# Residue replacements in a minibinder against the C-terminal domain of human glutathione S-transferase theta-2B

The target is the C-terminal domain of glutathione S-transferase theta-2B, a human enzyme of the family that joins glutathione to other molecules. The site is built mostly from helices, and its chemistry is mixed. Greasy side chains, which favor nonpolar partners, lie among acidic and basic ones, which favor opposite charge or hydrogen bonds. A binder has to satisfy both kinds of surface at once, and a side chain that suits one may be out of place a helical turn away.

Structures and binding effects here are all computed estimates, and only experiments could confirm them.

Target sequence: DLQARARVHEYLGWHADCIRGTFGIPLWVQVLGPLIGVQVPEEKVERNRTAMDQALQWLEDKFLGDRPFLAGQQVTLADLMALEELMQPVALGYELFEGRPRLAAWRGRVEAFLGAELCQEAHSIILSILEQAAKKT

Starting design, a minibinder of 69 residues: LSREERVYILKNSPFAETHKAAQQMLESKNKGKPYSKEDLKILKRFAREQGNEEAEEKLQELIEEVENN

In silico complex, binder last:
Amino acid sequence: DLQARARVHEYLGWHADCIRGTFGIPLWVQVLGPLIGVQVPEEKVERNRTAMDQALQWLEDKFLGDRPFLAGQQVTLADLMALEELMQPVALGYELFEGRPRLAAWRGRVEAFLGAELCQEAHSIILSILEQAAKKT
Amino acid sequence: LSREERVYILKNSPFAETHKAAQQMLESKNKGKPYSKEDLKILKRFAREQGNEEAEEKLQELIEEVENN
């Protein structure tokens, strides 16, 4: 399916430019920075929130639209890579899906495809890190 | 995507190794022990990918401290 492959390639390029490096910053803010004695500057935190909002809106409007998955009718690598990135801040308590009902429904579809066990395993590691960090000094 | 490919992607994500390094560093800190050089290098790579220059610089300093001891 040439059209689906083309859409996946388009997403991967956009993913590299606009997603990778954006949704991991909350982990630095809440966990990793404190571990090594560094703080993400507030200016960068503000820019990061804006970048996340813009990426989420683009994802919902341009890649997902009325489709069940990012590249079309079936789950592809694009969906898995996108979900993995978005779950970083979600596990840290960020609200990414408020006001984005199509993206919220998409999340449910991709998680159903992966199965609860696999999703929970990935998610539980971040929750464990937060729990350990809360026990601090 | 096959089941094997899905498992491989999730277990080999760049976040998975970063999460593991963070857990080990938290454990070391809680025990009053120094961070391992391997974990620091993992976090430095992650910081570079995230454009977190401040963290990248600090991690380089920490790596050099471990190497000098």

On the target, Trp28, Leu32, Leu35, Ile36, Leu77, Leu80 and Ile129 supply much of the nonpolar surface. Glu84 and Glu85 are acidic, while Arg20 and Lys44 are basic. The binder meets this site with four helices and the loops between them. Each trial changes one or two binder residues in the best design so far, called the current lead.

## Trial 1: phenylalanine in place of Leu26

The trial puts phenylalanine in place of Leu26, in the binder's helix 2. It ranks level with the starting design, which remains the current lead. Leu26 sits against the target's Leu35, Ile129, Gln132 and Ala133. Phe26 keeps all of these but Ile129 and adds Val31, while the binder's Asn30 gains a hydrogen bond to Gln132. One nonpolar side chain replaces another, which probably explains why little changes.

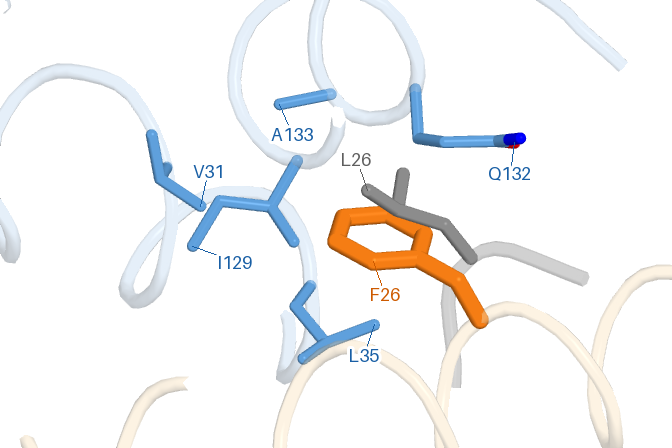
Phenylalanine in place of Leu26, with the old side chain gray, the new one orange and the target's Val31, Leu35, Ile129, Gln132 and Ala133 blue. The close-ups each come from a single predicted structure, whose polar contacts are dashed; the text follows the consensus of the predictions, so the two can differ.

## Trial 2: arginine in place of Ile9 and serine in place of Gln23

Two replacements come together: arginine in place of Ile9 on helix 1, and serine in place of Gln23 on helix 2. Predicted affinity is essentially unchanged, and the pair is not carried forward. Arg9 still touches the target's Leu77, as Ile9 does. Gln23 rests on Ile129, whereas Ser23 hydrogen-bonds to Gln132. Elsewhere, binder Arg6 loses its hydrogen bond to the backbone of Phe113. The trial cannot show whether the two replacements are each neutral or offset one another.

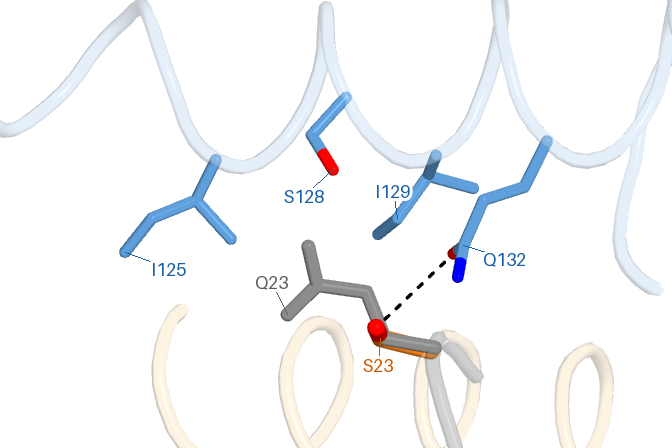
Serine in place of Gln23, near the target's Ile125, Ser128, Ile129 and Gln132.

## Trial 3: leucine in place of Ile9

Here leucine stands in place of Ile9, on helix 1. By the score it is neither superior nor inferior, so the current lead stays. Both side chains lie against the target's Leu77, and they are nonpolar and equal in size, which fits the flat result. The binder's Tyr35 also picks up a contact with the target's Leu35.

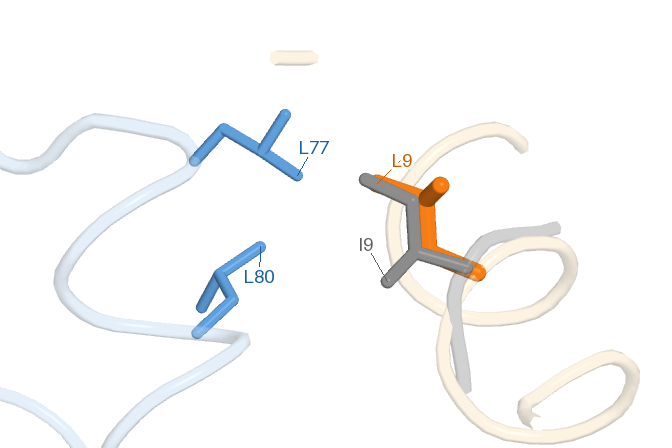
Leucine in place of Ile9, near the target's Leu77 and Leu80.

## Trial 4: valine in place of Arg6 and glutamine in place of Glu54

This trial combines valine in place of Arg6, on helix 1, with glutamine in place of Glu54, on helix 4. The double replacement ranks about the same as the current lead, which is retained. Arg6 hydrogen-bonds to the backbone of the target's Phe113 and touches Phe113 and Leu114; Val6 touches Leu80 and Phe113 instead. Glu54 forms a salt bridge with Lys44 that uncharged Gln54 cannot make, although contact with Pro41 survives. Losing these polar links together carries no predicted cost, and the contacts do not show why.

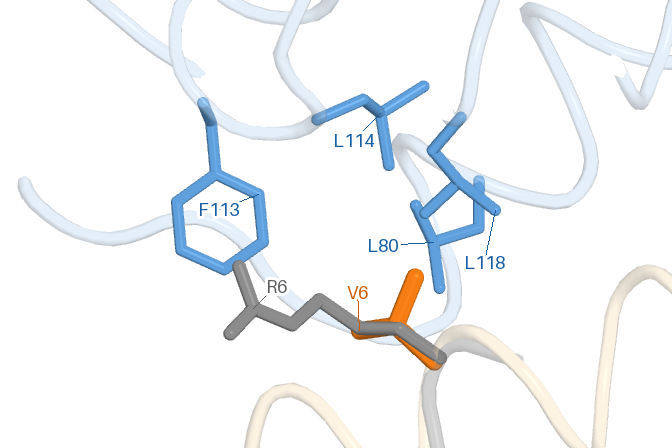
Valine in place of Arg6, near the target's Leu80, Phe113, Leu114 and Leu118.

## Trial 5: alanine in place of Phe15

Alanine takes the place of Phe15, near the start of helix 2. It is predicted to strengthen binding, and it becomes the current lead. Phe15 lies against the target's Glu84, Glu85 and Gln88, and Ala15 touches only Glu84. A plausible reason is that a large nonpolar ring gains little from such a polar, acidic patch. Nearby contacts shift too: the binder's His19 now reaches Gln88, and Phe46 reaches Arg20.

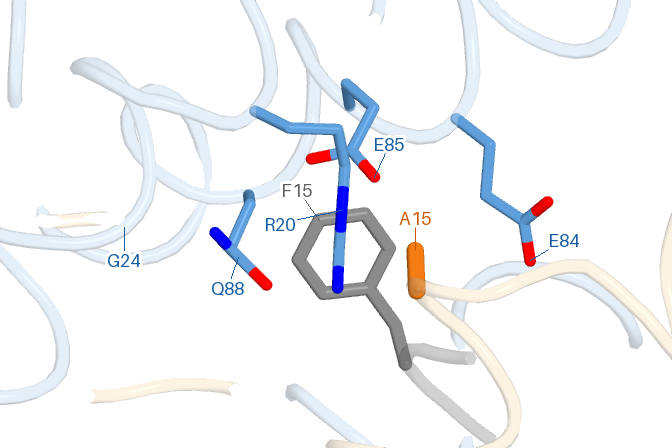
Alanine in place of Phe15, near the target's Arg20, Gly24, Glu84, Glu85 and Gln88.

## Trial 6: valine in place of Ile9 and arginine in place of Lys58

Valine in place of Ile9, on helix 1, is paired with arginine in place of Lys58, on helix 4. Predicted affinity neither rises nor falls appreciably, and the current lead is kept. Val9 holds the same contacts as Ile9, with the target's Leu77 and Leu80. Arg58 stays against Ile36 and Val38, as Lys58 does, and adds a hydrogen bond to the backbone of Ile36. Both replacements preserve the character of the side chain, which probably accounts for the small effect.

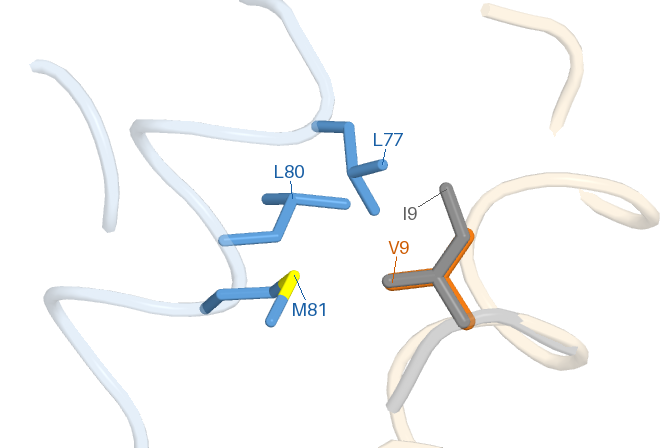
Valine in place of Ile9, near the target's Leu77, Leu80 and Met81.

## Trial 7: glutamate in place of Ala15

The replacement is glutamate in place of Ala15, the helix 2 position already changed once. It ranks lower than the current lead and is dropped. Ala15 touches the target's Glu84 alone. Glu15 gains a salt bridge with Arg20, but its negative charge also lies close to those of Glu84 and Glu85. Repulsion between like charges is the likely reason that the new salt bridge does not pay off.

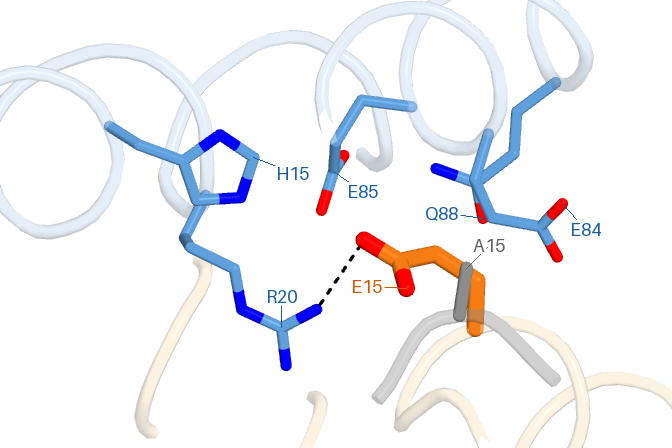
Glutamate in place of Ala15, near the target's His15, Arg20, Glu84, Glu85 and Gln88.

## Trial 8: leucine in place of Gln23

Leucine goes in place of Gln23, in the middle of helix 2. The result is superior by the score, so leucine is carried forward in the new current lead. Gln23 touches the target's Ile125 and Ile129 and hydrogen-bonds to Ser128. Leu23 gives up that bond and lies against Ser128, Ile129 and Gln132. The binder's Asn30 meanwhile gains hydrogen bonds to Gln132, to both its side chain and its backbone. A nonpolar side chain probably suits the surface around Ile129 better than a polar one.

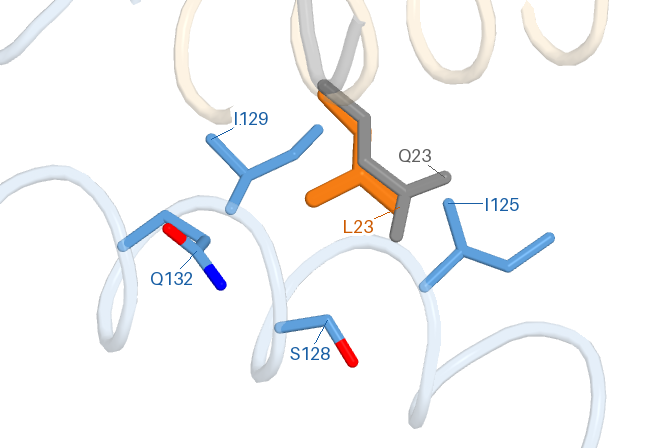
Leucine in place of Gln23, near the target's Ile125, Ser128, Ile129 and Gln132.

## Trial 9: leucine in place of Asn52

Leucine is placed at Asn52, in the loop between helices 3 and 4. The change leaves predicted affinity about where it was, and the current lead stands. Asn52 makes only marginal contact with the target's Trp28, Val40 and Lys44. Leu52 settles firmly against all three and against Ile25. The binder's Gln50, however, exchanges its hydrogen bond to Trp28 for bonds to the backbone of Gly24 and Ile25. Why the added nonpolar contact brings no gain is not clear from the contacts.

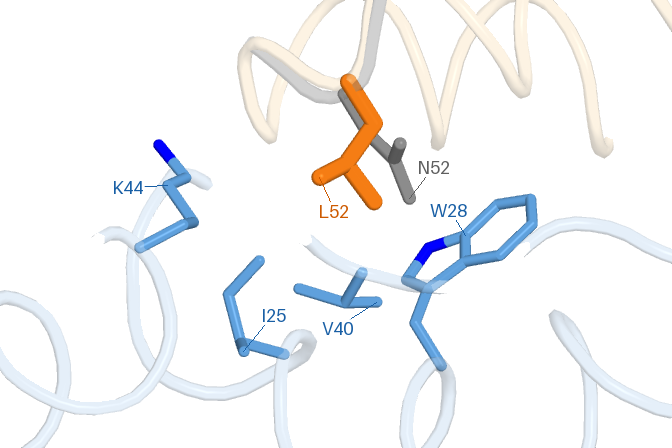
Leucine in place of Asn52, near the target's Ile25, Trp28, Val40 and Lys44.

## Trial 10: serine in place of Ala22

Serine in place of Ala22 tests another position on helix 2. It ranks on a par with the current lead, which does not change. Ala22 only grazes the target's Leu32 and Ile129, and Ser22 makes a somewhat fuller contact with Ile129. Both side chains are small, so a small effect is unsurprising.

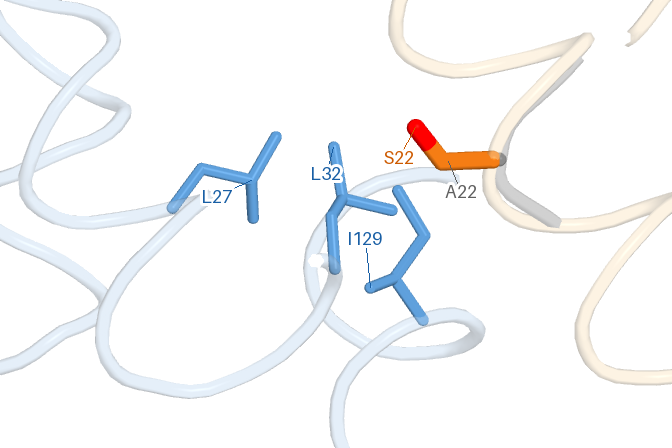
Serine in place of Ala22, near the target's Leu27, Leu32 and Ile129.

## Trial 11: lysine in place of Leu59

Lysine replaces Leu59, on helix 4. It is predicted to weaken binding by a large margin, and the current lead is kept. Leu59 rests on the target's Ile36, and Lys59 touches both Ile36 and Trp28, so contact is not what is missing. More likely, a positive charge is costly against such a nonpolar surface.

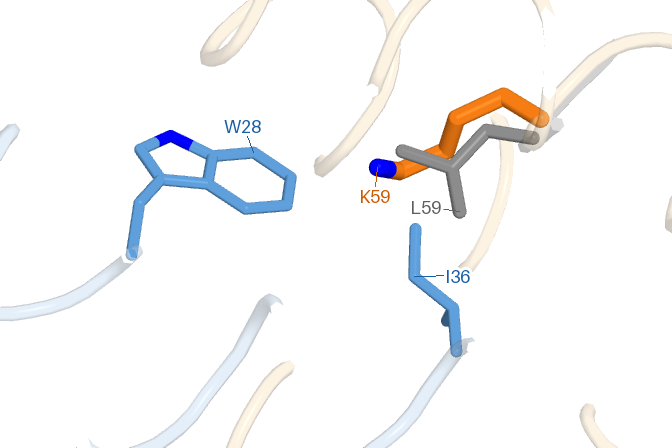
Lysine in place of Leu59, near the target's Trp28 and Ile36.

## Trial 12: aspartate in place of Asn52

Aspartate is put in place of Asn52, the loop position seen in trial 9. It is far inferior by the score and goes no further. Asn52 has only slight contact with the target's Trp28, Val40 and Lys44, while Asp52 hydrogen-bonds to Trp28. The binder's Gln50 loses its own bond to Trp28, but the same loss in trial 9 comes without a penalty. The contacts therefore do not explain so large a drop.

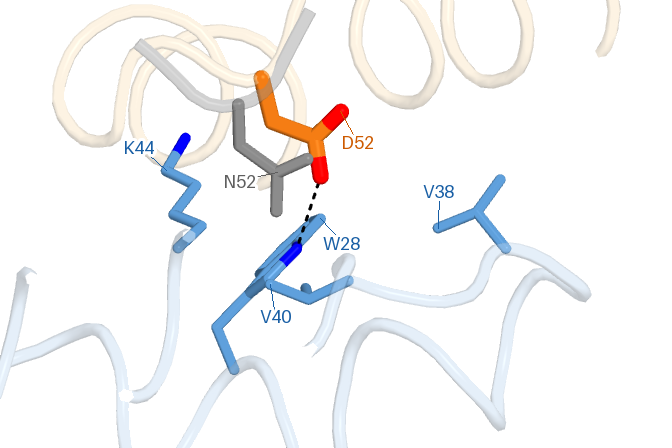
Aspartate in place of Asn52, near the target's Trp28, Val38, Val40 and Lys44.

## Trial 13: serine in place of Glu49

Serine stands in place of Glu49, on helix 3. Predicted affinity is lower, and the current lead keeps its glutamate. Glu49 forms a salt bridge with the target's Arg20; Ser49 has only faint contact with Arg20 and Gly21. The lost pairing of opposite charges is the probable cause.

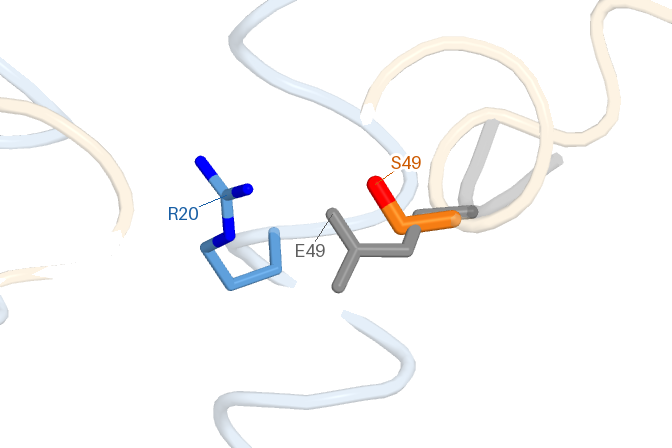
Serine in place of Glu49, near the target's Arg20.

## Trial 14: tryptophan in place of Arg6

Tryptophan in place of Arg6 returns to helix 1. It ranks neither clearly above nor clearly below the current lead, which is retained. Arg6 touches the target's Leu80, Phe113 and Leu114 and hydrogen-bonds to the backbone of Phe113. Trp6 gives up that bond and Leu114 but reaches Thr76. Around it, the binder's Arg3 gains a hydrogen bond to the backbone of Leu114, while Leu1 loses its contacts with Thr76 and Leu80. These gains and losses may roughly cancel.

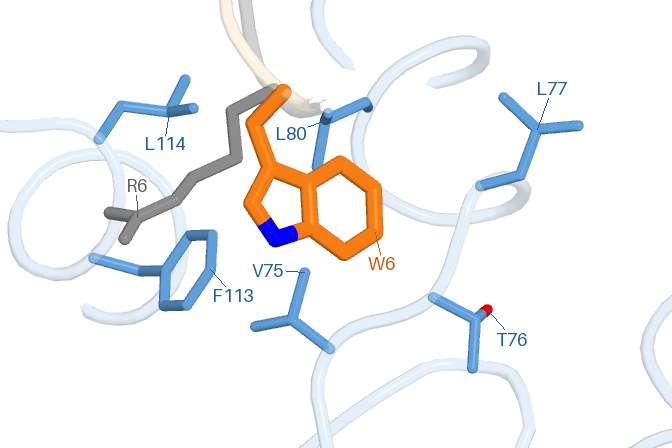
Tryptophan in place of Arg6, near the target's Val75, Thr76, Leu77, Leu80, Phe113 and Leu114.

## Trial 15: threonine in place of His19 and glutamine in place of Gly51

Two replacements are made at once: threonine in place of His19, on helix 2, and glutamine in place of Gly51, in the loop after helix 3. Together they are predicted to weaken binding, and neither is adopted. His19 hydrogen-bonds to the target's Gln88 and touches Gln88, Ile125, Ile126 and Ile129. Thr19 loses the bond and the contact with Ile126. At position 51, the backbone hydrogen bond to Lys44 is unaffected. The visible losses at position 19 make it the likelier source, but the trial does not separate the two.

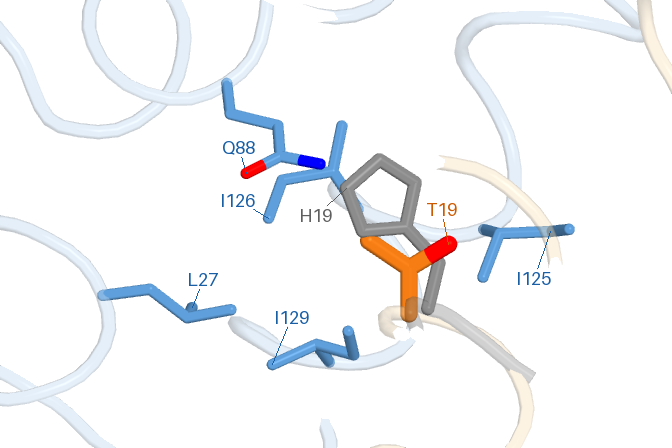
Threonine in place of His19, near the target's Leu27, Gln88, Ile125, Ile126 and Ile129.

## Trial 16: arginine in place of Leu26

Arginine is tried in place of Leu26, the helix 2 position from trial 1. It ranks lower, and leucine stays in the current lead. Leu26 touches the target's Val31, Leu35, Ile129, Gln132 and Ala133, but Arg26 keeps only Leu35 and Gln132. A charged side chain is probably a poor match for this largely nonpolar pocket, where phenylalanine is tolerated.

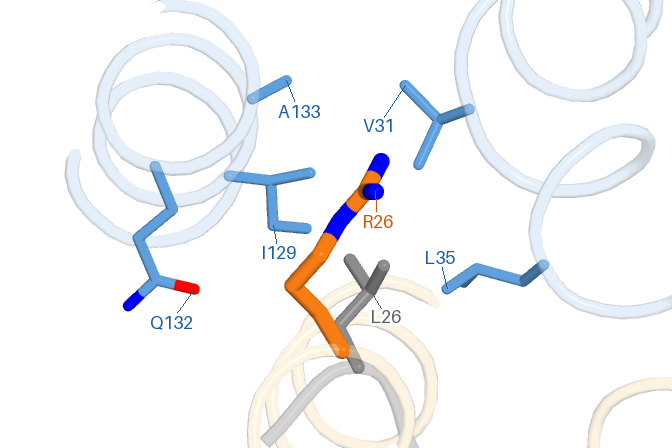
Arginine in place of Leu26, near the target's Val31, Leu35, Ile129, Gln132 and Ala133.

## Trial 17: serine in place of Gln50 and leucine in place of Asn52

Serine in place of Gln50, at the end of helix 3, is combined with leucine in place of Asn52, in the loop that follows. The pair ranks higher, and both replacements enter the current lead. Gln50 touches the target's Gly21, Gly24 and Ile25 and hydrogen-bonds to Trp28 and to the backbone of Arg20. Ser50 drops most of this but keeps the bond to Trp28, as well as its own backbone's bond to Lys44. Leu52 lies against Ile25, Trp28, Val40 and Lys44, as in trial 9. Since leucine alone is neutral there, the gain may depend on the combination, but serine alone is untested.

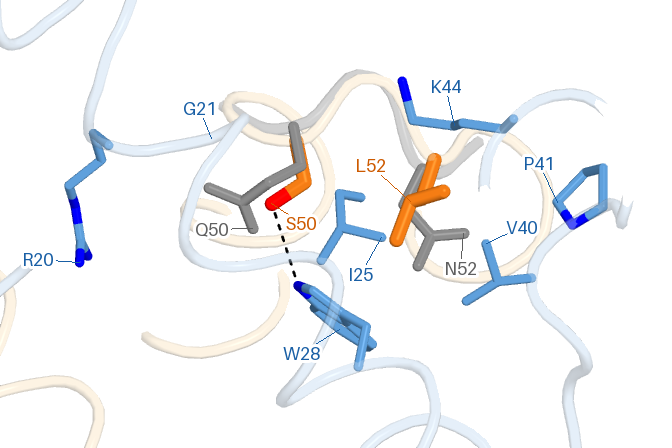
Serine in place of Gln50 and leucine in place of Asn52, near the target's Arg20, Gly21, Ile25, Trp28, Val40, Pro41 and Lys44.

## Trial 18: lysine in place of Arg6

Lysine is exchanged for Arg6, on helix 1. The outcome is a near tie by the score, and the current lead is unchanged. Lys6 preserves the hydrogen bond to the backbone of the target's Phe113 and the contacts with Phe113 and Leu114, trading Leu80 for Leu118. The positive charge is also preserved, in keeping with the small effect.

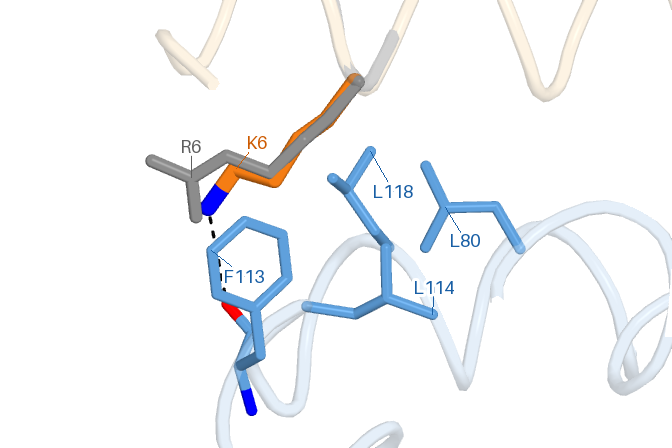
Lysine in place of Arg6, near the target's Leu80, Phe113, Leu114 and Leu118.

## The best design

The lead from trial 17 is the best overall. It differs from the starting design by alanine at position 15, leucine at 23, serine at 50 and leucine at 52, and its predicted affinity is far higher.

Best design: LSREERVYILKNSPAAETHKAALQMLESKNKGKPYSKEDLKILKRFARESGLEEAEEKLQELIEEVENN

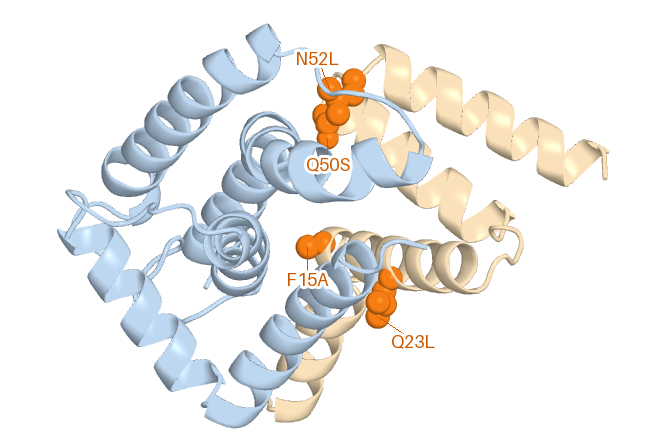
The whole complex of the best design, with the target pale blue, the binder pale orange and the side chains that differ from the start shown as orange spheres.

## What this target wants from a binder

The predictions favor nonpolar side chains where the binder meets the target's greasy surface. Position 26, facing Val31, Leu35 and Ile129, accepts leucine or phenylalanine but not arginine. Position 59, beside Ile36 and Trp28, holds leucine, and lysine there is heavily penalized. Position 23, near Ile129, does better with leucine than with glutamine.

Charge matters most near Arg20 and the Glu84–Glu85 pair. The predictions favor glutamate at position 49, where it pairs with Arg20, but not at position 15, where it crowds the two acidic residues. At position 15, small, uncharged alanine is preferred to both phenylalanine and glutamate.

Around Trp28 and Lys44, serine at 50 with leucine at 52 is favored as a pair, with the credit unresolved. Aspartate at 52 is best avoided, although the contacts do not say why. Histidine at 19 looks worth keeping for its bond to Gln88, with the caution that its only trial also changes position 51.

Other positions are forgiving. Position 6 takes arginine, lysine or tryptophan with little difference, and position 9 takes isoleucine or leucine. Valine at either, arginine at 9, glutamine at 54 and arginine at 58 also appear tolerated, but only in paired trials. Leu43, Phe46 and Ala47, which contact Trp28 or Leu32, are never varied, so their importance is inferred from contacts alone.

The broad lesson is that more contact does not by itself mean a better prediction. What the predictions reward is a side chain whose charge, size and polarity match the patch of target it faces.